# Tuning an antibody Fv against a bacterial thioredoxin

The target is thioredoxin from a Bdellovibrionales bacterium: MESFAACEKCQAVNRVNLATAQGRTPICAKCKEKLPIHAGVVTVTDKTMASLTSGSPIPVVVDFWADWCGPCKAFAPIFADVARELGGRFVFAKLDTDANPHSSARFNIRGIPSLIAFSKGKELARSSGAMPPQAFKSWLAGLAR

The starting Fv is: VH: QVQLVQSGAEVKKPGASVKVSCKASGYDFTNLIIHWVRQAPGQGLEWIGKINSKDDETHFNQKFEDRATLTVDRSTSTVYMELSSLRSEDTAVYYCAKTRMLFVGYWGQGTTVTVSS VL: DIQMTQSPSSLSASVGDRVTITCRTSGNINGFLAWYQQKPGKAPKLLIYNADQLADAVPSRFSGSGSGTDYTLTISSLQPEDFATYYCQHSDDYSLTFGGGTKVEIK

This is the structural model for those sequences.
């Protein structure tokens, strides 16, 4: 069961074994920096968004959030639980919109939380607002068609 | 809740430097973008520059690029703005402010800097 | 280089009035505009972001609208605490650009 993370230093996309990653933080194969993944959820930034969304061989779902956003914080455990269940089917990534303003502008994020799914650099779909677990899983299932 | 607490008022002579602090709390300081904005008496808001606490990356208003320095002390969760070669025109209230998406959402209380001979 | 023209520079109004302030930009900014309120001796306070999104704890009598190069802040029924200076703001090449301000005074 595998996911993918972009190195914050060199932007290389690395394959991550999710079972092995439970015990220690994976490192970038090229530059040996720690990869931005925790408990199956990948951190993406303004510098790594393009690399991850284009370089991942599986679809990438990005949760756009901020610390001031109550609904974002309520959705976070749902996002994490689905990431544990469906890891290997999708890369589950999060982007802090306060720390990464360029990506929120580039993808025209007006309100948060927002989800955008990507495949090979192309936007597949987006959804606004927090979702219950079953709605989120149904939304993800719809992407495979 | 984010709080930004700035250092107290300063009185300086022309040609001196001033260093204003902005201590952040209530937010993960390792990934914080802080802007500095000033306001001269009776005037509007003027952007000085910004710093990202994660990597010390800075951008400046060209007007201040040669005189302003922004630094981070991660151990105290504090950002510093230093302005050198002060003139009377630098008399203003100096604010730090945290990003909210492309904008700024949380402001410090301001620090009055008076430059007089 | 986006230039921002805020109008009027000042206005006088009574409690209960509908107040409209405009901000025009020299080029299309795609709704990436904020409005701030500033009272004398205080830091600015964010009211509206992304042209029409109400910031936390801001009363619903404040609203933002507009697109392209023309943006508006509206106060539907002016209250005594709303007498202040209002600024629009856009980010330009990782920089902040503020409008000149609109002072709202008691008539």
């Amino acid at each position: 069961m595998e996911s993918f993370a972009a190195c914050e230093k060199c932007q290389a996309v690395n394959r991550v074994n999710l079972a092995t990653a439970q015990g220690r933080t994976p490192i970038c194969a090229k530059c040996k920096e720690k990869l931005p993944i925790h408990a199956g959820v990948v951190t993406v930034t303004d510098k790594t968004m393009a690399s991850l969304t284009s370089g991942s061989p599986i679809p990438v779902v990005v949760d756009f959030w901020a610390d001031w956003c109550g609904p974002c914080k309520a959705f976070a455990p749902i996002f994490a639980d689905v990431a544990r269940e469906l890891g290997g089917r999708f890369v589950f990534a999060k982007l802090d919109t306060d720390a990464n303003p360029h990506s929120s502008a580039r993808f025209n994020i007006r309100g948060i939380p927002s989800l955008i799914a990507f495949s090979k650099g192309k936007e597949l779909a987006r959804s606004s607002g927090a979702m219950p677990p079953q709605a989120f899983k149904s939304w993800l299932a719809g992407l495979a068609r | 809740q984010v709080q930004l607490v700035q250092s107290g008022a300063e009185v300086k002579k022309p040609g001196a430097s001033v260093k204003v602090s902005c201590k952040a709390s209530g937010y993960d300081f390792t990934n914080l973008i802080i802007h500095w904005v000033r306001q001269a008496p009776g005037q509007g808001l003027e952007w000085i520059g910004k710093i990202n606490s994660k990597d010390d990356e800075t951008h400046f208003n060209q007007k201040f690029e040669d005189r302003a320095t922004l630094t981070v002390d991660r151990s105290t969760s504090t950002v510093y703005m230093e302005l050198s070669s002060l003139r009377s025109e630098d008399t203003a209230v100096y604010y730090c402010a945290k990003t909210r998406m492309l904008f700024v959402g949380y402001w410090g209380q301001g620090t009055t800097v008076t430059v007089s001979s | 280089d986006i230039q921002m023209t805020q109008s009027p520079s000042s206005l006088s109004a009574s409690v209960g009035d509908r107040v409209t302030i405009t901000c025009r930009t020299s080029g299309n900014i795609n709704g990436f505009l904020a409005w701030y309120q500033q009272k004398p001796g205080k830091a600015p306070k964010l009211l509206i972001y992304n042209a029409d999104q109400l910031a936390d704890a801001v009363p619903s009598r404040f609203s933002g609208s507009g697109s392209g190069t023309d943006y508006t802040l509206t106060i539907s029924s002016l209250q005594p605490e709303d007498f202040a200076t209002y600024y629009c703001q856009h980010s330009d090449d990782y920089s902040l650009t503020f409008g000149g301000g609109t002072k709202v005074e008691i008539k």

The site runs from target D96 to I112, including a helix that carries P101, H102 and A105, with additional loop residues such as E8, K47 and W68. Heavy-chain CDR-H3 lies against target W68 and D98, while light-chain CDR-L1 and CDR-L2 meet target R110.

All structures and binding effects here are computed, and none has been measured. Numbering is sequential along each chain and follows no antibody scheme. Each variant is built from and compared with the incumbent, the best design so far.

## 1. Heavy-chain K54R

Predicted binding is essentially unchanged, so the starting design remains the incumbent. Lysine and arginine both form a salt bridge with target E8, as expected of a swap that preserves charge.

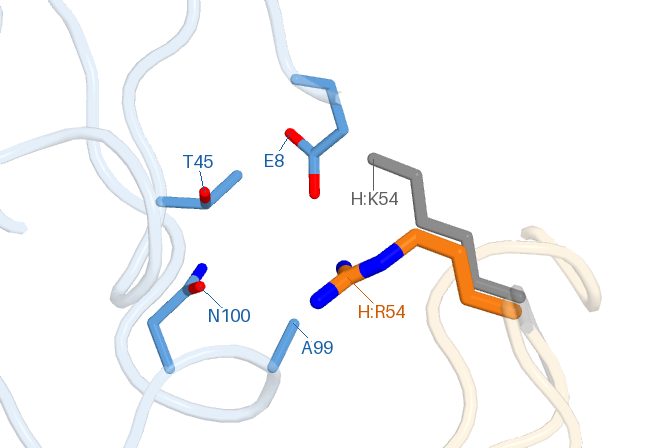
Heavy-chain K54R near target E8, T45, A99 and N100, with the old side chain gray, the new one orange and the target's residues blue. Dashes in these pictures mark polar contacts in a single prediction; the text counts only contacts that most of the models share.

## 2. Heavy-chain K54R and light-chain D93P

Predicted binding is stronger, and this variant becomes the incumbent. Light-chain D93 had no steady contact, whereas proline nestles against target P101, H102 and A105. Heavy-chain R54 now only grazes E8 and nearby target residues. Since K54R alone made no difference, the gain probably comes from proline's nonpolar ring meeting the helix.

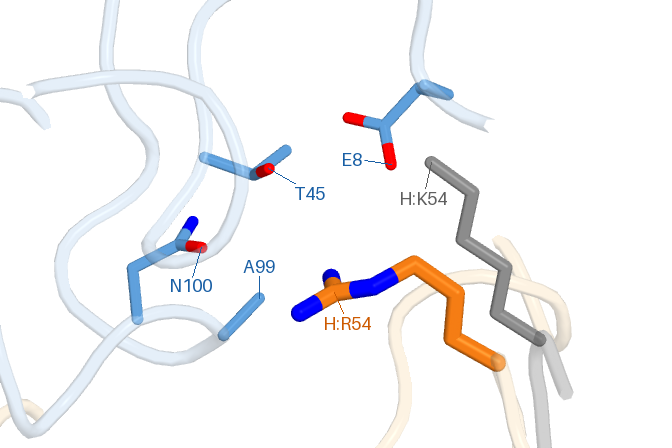
Heavy-chain K54R beside target E8, T45, A99 and N100.

## 3. Heavy-chain S53T/R100M

The pair is predicted to be helpful and is carried forward. Heavy-chain position 53 makes no steady contact with either side chain, and methionine takes arginine's place against target W68. An uncharged, flexible side chain may suit that aromatic surface, but the two mutations cannot be credited separately.

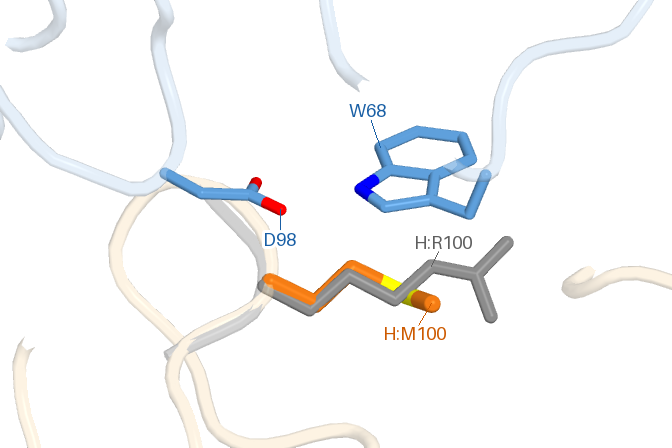
Heavy-chain R100M with target W68 and D98.

## 4. Light-chain P93D

This reversal is predicted to destabilize the complex greatly and is dropped. Aspartate touches and hydrogen-bonds to target H102 but gives up P101 and A105. Light-chain Y94 also leaves target H102, and heavy-chain Y106 leaves W68. A new salt bridge from heavy-chain E57 to target K47 does not compensate. Proline's fit against the helix appears to be worth more than these polar contacts.

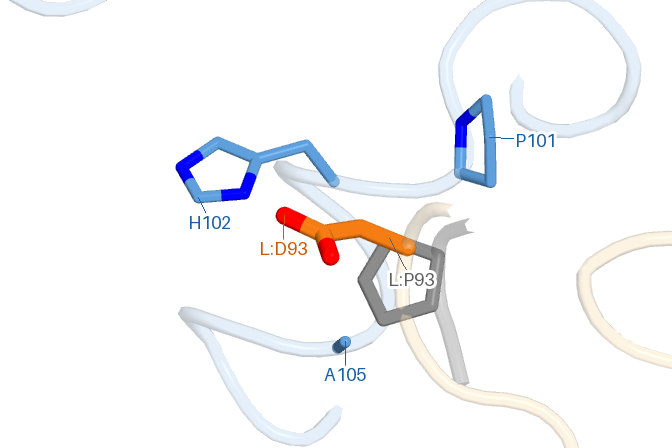
Light-chain P93D facing target P101, H102 and A105.

## 5. Heavy-chain N31H

Predicted binding is weaker, and the incumbent stays. Asparagine and histidine both merely brush target D96 and A99, so the contacts do not explain the loss.

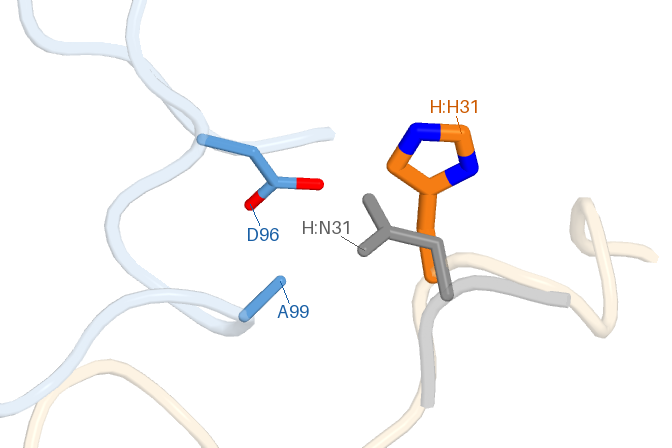
Heavy-chain N31H near target D96 and A99.

## 6. Heavy-chain T99P

This mutation is computed to be favorable and joins the incumbent. Threonine's hydrogen bond to the backbone of target D98 gives way to a proline resting against that residue. Elsewhere, heavy-chain R54 reaches target T45, and light-chain Q53 hydrogen-bonds to the backbone of target R110. Because proline restricts backbone motion, it may hold CDR-H3 in a useful shape.

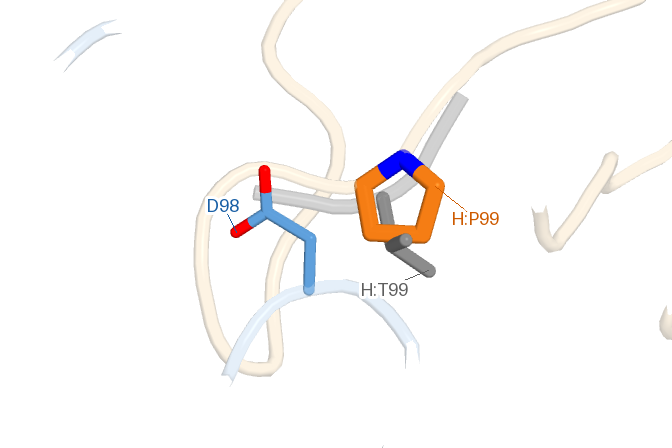
Heavy-chain T99P beside target D98.

## 7. Heavy-chain N31S and light-chain G31E

Together these are predicted to be very harmful, and neither is kept. Serine, like asparagine, only skims target D96 and A99. Where glycine hardly reached target R110, glutamate lies against it and forms a salt bridge, while light-chain N50 stops packing there. The bridge is not enough to rescue the pair, and the source of the loss is unresolved.

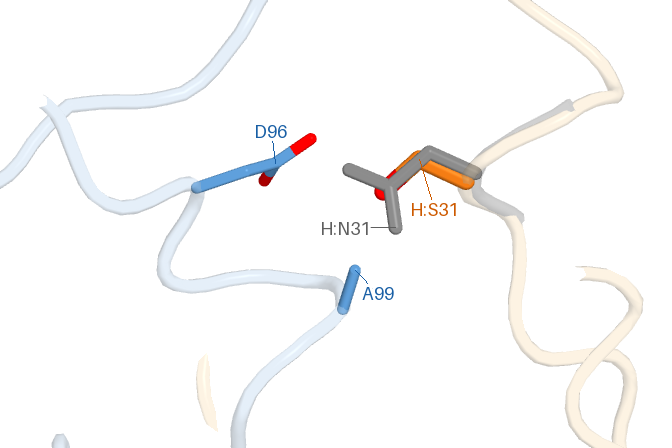
Heavy-chain N31S near target D96 and A99.

## 8. Light-chain N50D/P93I

Predicted binding is much weaker, so the incumbent stands. Light-chain N50 lay against target R110 and hydrogen-bonded to its backbone; aspartate scarcely reaches it, and light-chain Q53 loses its bond there too. Unlike asparagine, a charged aspartate cannot donate a hydrogen bond to a backbone carbonyl. Isoleucine keeps target H102 but loses P101 and A105. Either mutation could be responsible.

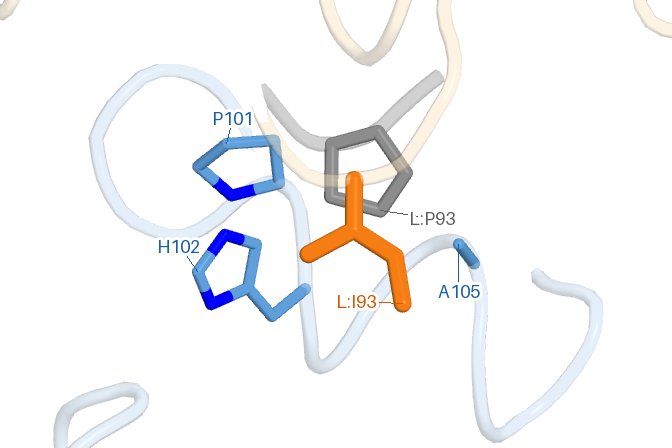
Light-chain P93I facing target P101, H102 and A105.

## 9. Heavy-chain I33T and light-chain N30D

The combination is computed to be strongly unfavorable and is discarded. Isoleucine covered target A99 and P101, but the smaller, more polar threonine only grazes D98 and A99. Light-chain position 30 keeps its backbone hydrogen bond to target R110. Heavy-chain E57 gains a bridge to target K47, while heavy-chain R54 leaves T45. Lost nonpolar contact is a plausible cause, though it is not isolated.

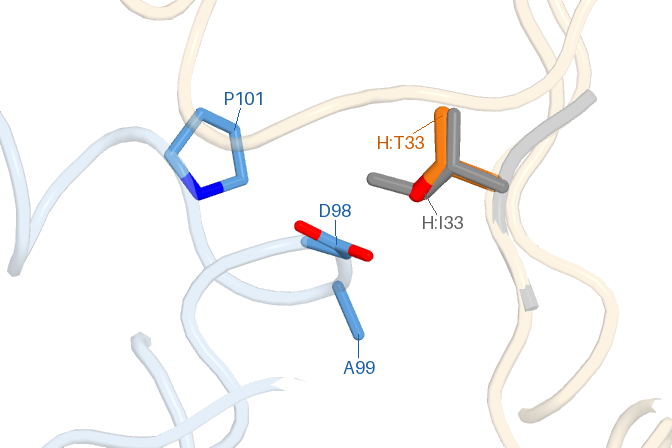
Heavy-chain I33T with target D98, A99 and P101.

## 10. Heavy-chain I33Y/R54W

These mutations are predicted to destabilize the complex substantially, and both are rejected. Tyrosine retains target P101 but not A99. Tryptophan finds no steady partner, forfeiting arginine's bridge to target E8 and its contact with T45.

Heavy-chain L32 and M101 gain contacts around target T97 to A99, but heavy-chain Y27 loses target D67 and D96, and light-chain Q53 loses R110. The bulky rings may shift how the Fv sits.

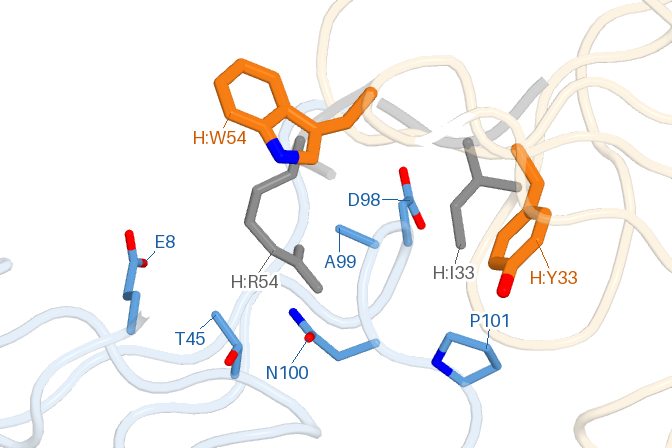
Heavy-chain I33Y/R54W among target E8, T45, D98, A99, N100 and P101.

## 11. Heavy-chain P99T/M100R

Restoring both original residues makes predicted binding far weaker, so the incumbent holds. Threonine touches target D98 and regains the hydrogen bond to its backbone, and arginine still lies on target W68. With no contact lost, the cause may be loop flexibility or the cost of partly burying a charge.

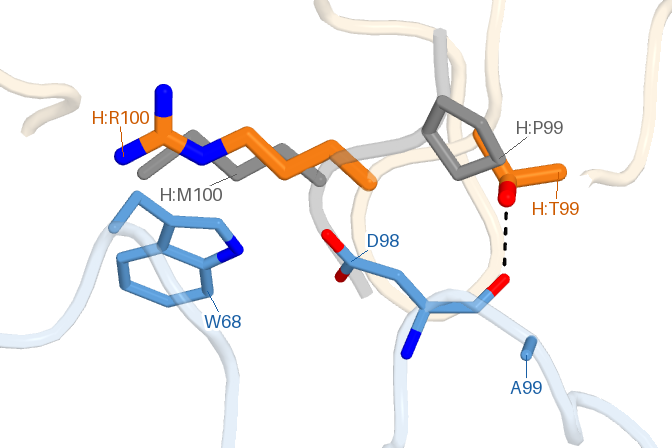
Heavy-chain P99T/M100R with target W68, D98 and A99.

## 12. Heavy-chain R54N and light-chain Y94Q

This variant is predicted to be harmful and is set aside. The short, neutral asparagine loses both the salt bridge to target E8 and the contact with T45. Glutamine preserves tyrosine's contact with target H102 and adds a hydrogen bond. The contacts point toward R54N as the cause without proving it.

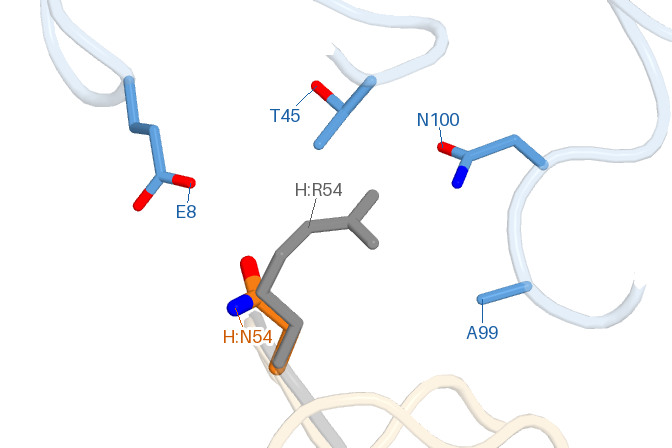
Heavy-chain R54N near target E8, T45, A99 and N100.

## 13. Heavy-chain R54K and light-chain P93E

Predicted binding is weaker, leaving the incumbent in place. Lysine keeps the bridge to target E8 but not the T45 contact, and glutamate touches H102 without P101 or A105. At target R110, a backbone hydrogen bond from light-chain G31 appears as the bond from light-chain Q53 disappears. Lysine and arginine were interchangeable in variant 1, so losing proline is the likelier cause.

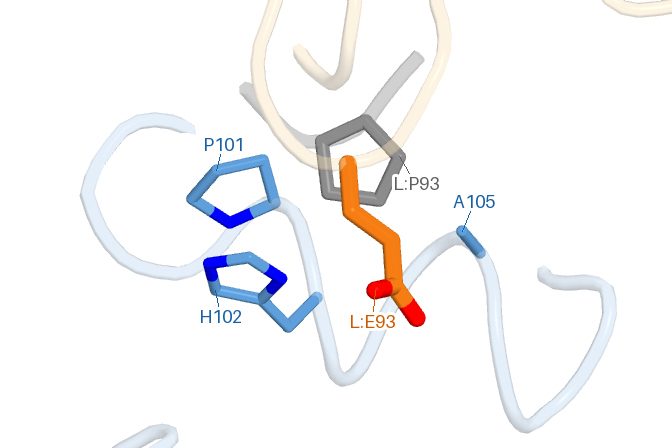
Light-chain P93E facing target P101, H102 and A105.

## 14. Light-chain Y94S

The mutation is predicted to be harmless but brings no gain, so tyrosine stays. Serine only brushes target H102, and light-chain Q53 loses its hydrogen bond to target R110. Neither contact appears essential in this design.

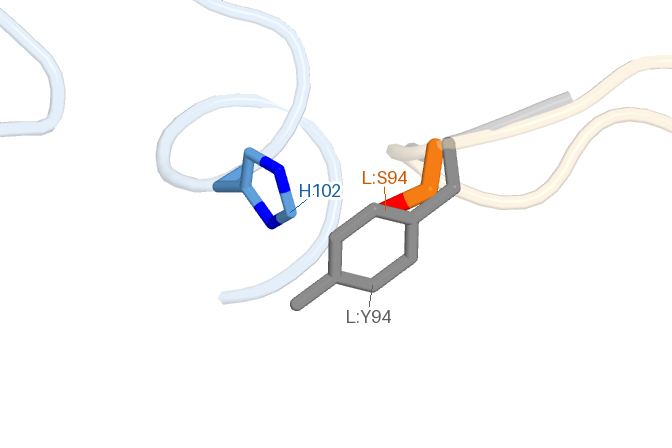
Light-chain Y94S beside target H102.

## 15. Light-chain P93Y

Tyrosine is computed to be highly unfavorable and is not adopted. It touches target P101 and H102 but misses A105. Light-chain Y94 also loses target H102, and heavy-chain P99 loses D98. Every replacement tried for light-chain P93 gives up target A105, which suggests that the compact ring, or the loop shape it imposes, is what fits.

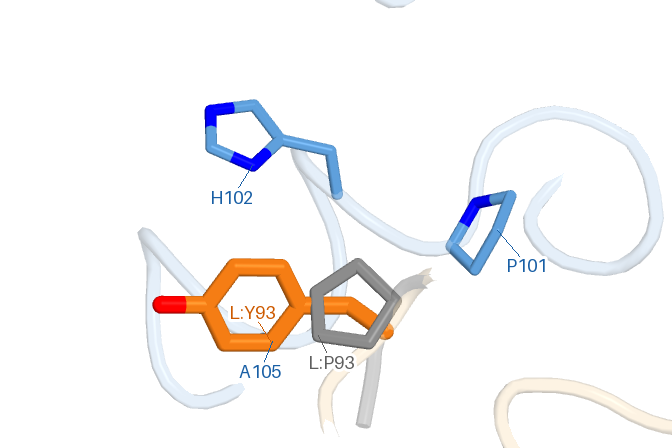
Light-chain P93Y facing target P101, H102 and A105.

## 16. Heavy-chain K50L and light-chain G31E

The pair is predicted to stabilize the complex and becomes the incumbent. Lysine only grazed target P101, and leucine makes no steady contact. Glutamate forms a salt bridge with target R110, which glycine hardly reached. Light-chain F32 gains target N108, and light-chain Y94 gains P101 and a hydrogen bond to D46. Heavy-chain P99 loses target D98, and light-chain Q53 loses its bond to R110.

G31E made the same bridge in variant 7, where predicted binding fell sharply, so the partner mutation evidently matters. Removing an unpaired lysine charge near the interface may help here, but neither mutation was tried alone.

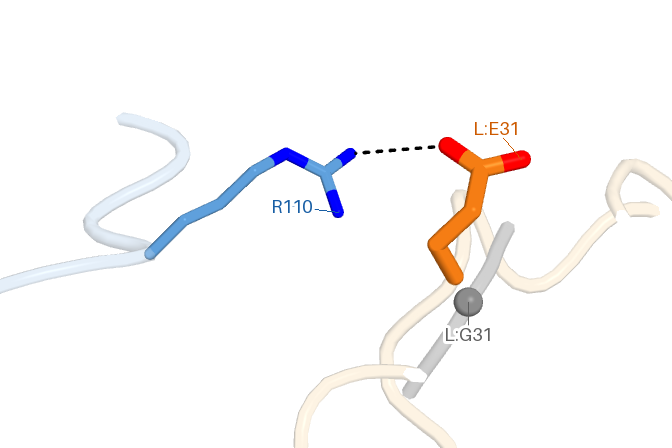
Light-chain G31E beside target R110.

## The resulting design

Variant 16 is the best overall: VH: QVQLVQSGAEVKKPGASVKVSCKASGYDFTNLIIHWVRQAPGQGLEWIGLINTRDDETHFNQKFEDRATLTVDRSTSTVYMELSSLRSEDTAVYYCAKPMMLFVGYWGQGTTVTVSS VL: DIQMTQSPSSLSASVGDRVTITCRTSGNINEFLAWYQQKPGKAPKLLIYNADQLADAVPSRFSGSGSGTDYTLTISSLQPEDFATYYCQHSDPYSLTFGGGTKVEIK

It carries heavy-chain K50L/S53T/K54R/T99P/R100M and light-chain G31E/D93P. Its predicted binding is far stronger than that of the starting Fv, and its interface is modelled with confidence.

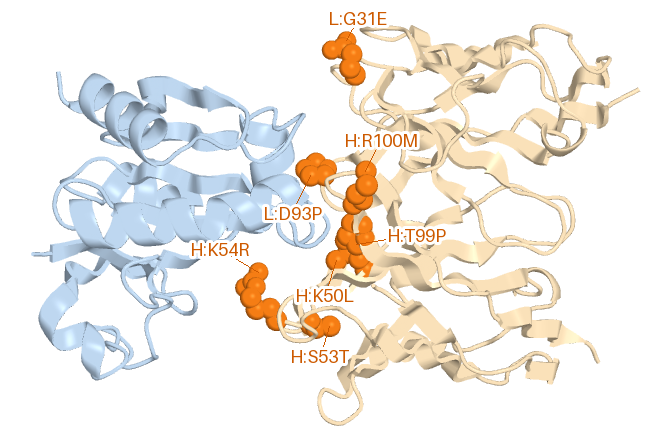
The whole final complex, with the target pale blue, the binder pale orange and the side chains that differ from the start as orange spheres.

## What this target wants

The predictions favor compact nonpolar side chains around the target's helix: proline at light-chain 93 above all, alongside heavy-chain I33 and L102. In heavy-chain CDR-H3 they favor proline at 99, with M100 and M101 against target W68, although M100 was never tested alone.

Around this core, the favored design matches charges. Heavy-chain R54 pairs with target E8, heavy-chain D55 and E57 with K47, and heavy-chain K98 with D98. Target R110 is held by light-chain N30, E31, F32 and N50, with the value of E31 apparently depending on its context. Light-chain 94 tolerates serine.

The predictions argue against replacing either introduced proline or placing histidine at heavy-chain 31. Less certainly, because these were tested in pairs, they disfavor threonine or tyrosine at heavy-chain 33, a neutral residue at heavy-chain 54, and aspartate at light-chain 50. An added hydrogen bond or salt bridge is no guarantee of stronger predicted binding, especially when it comes at the expense of close packing.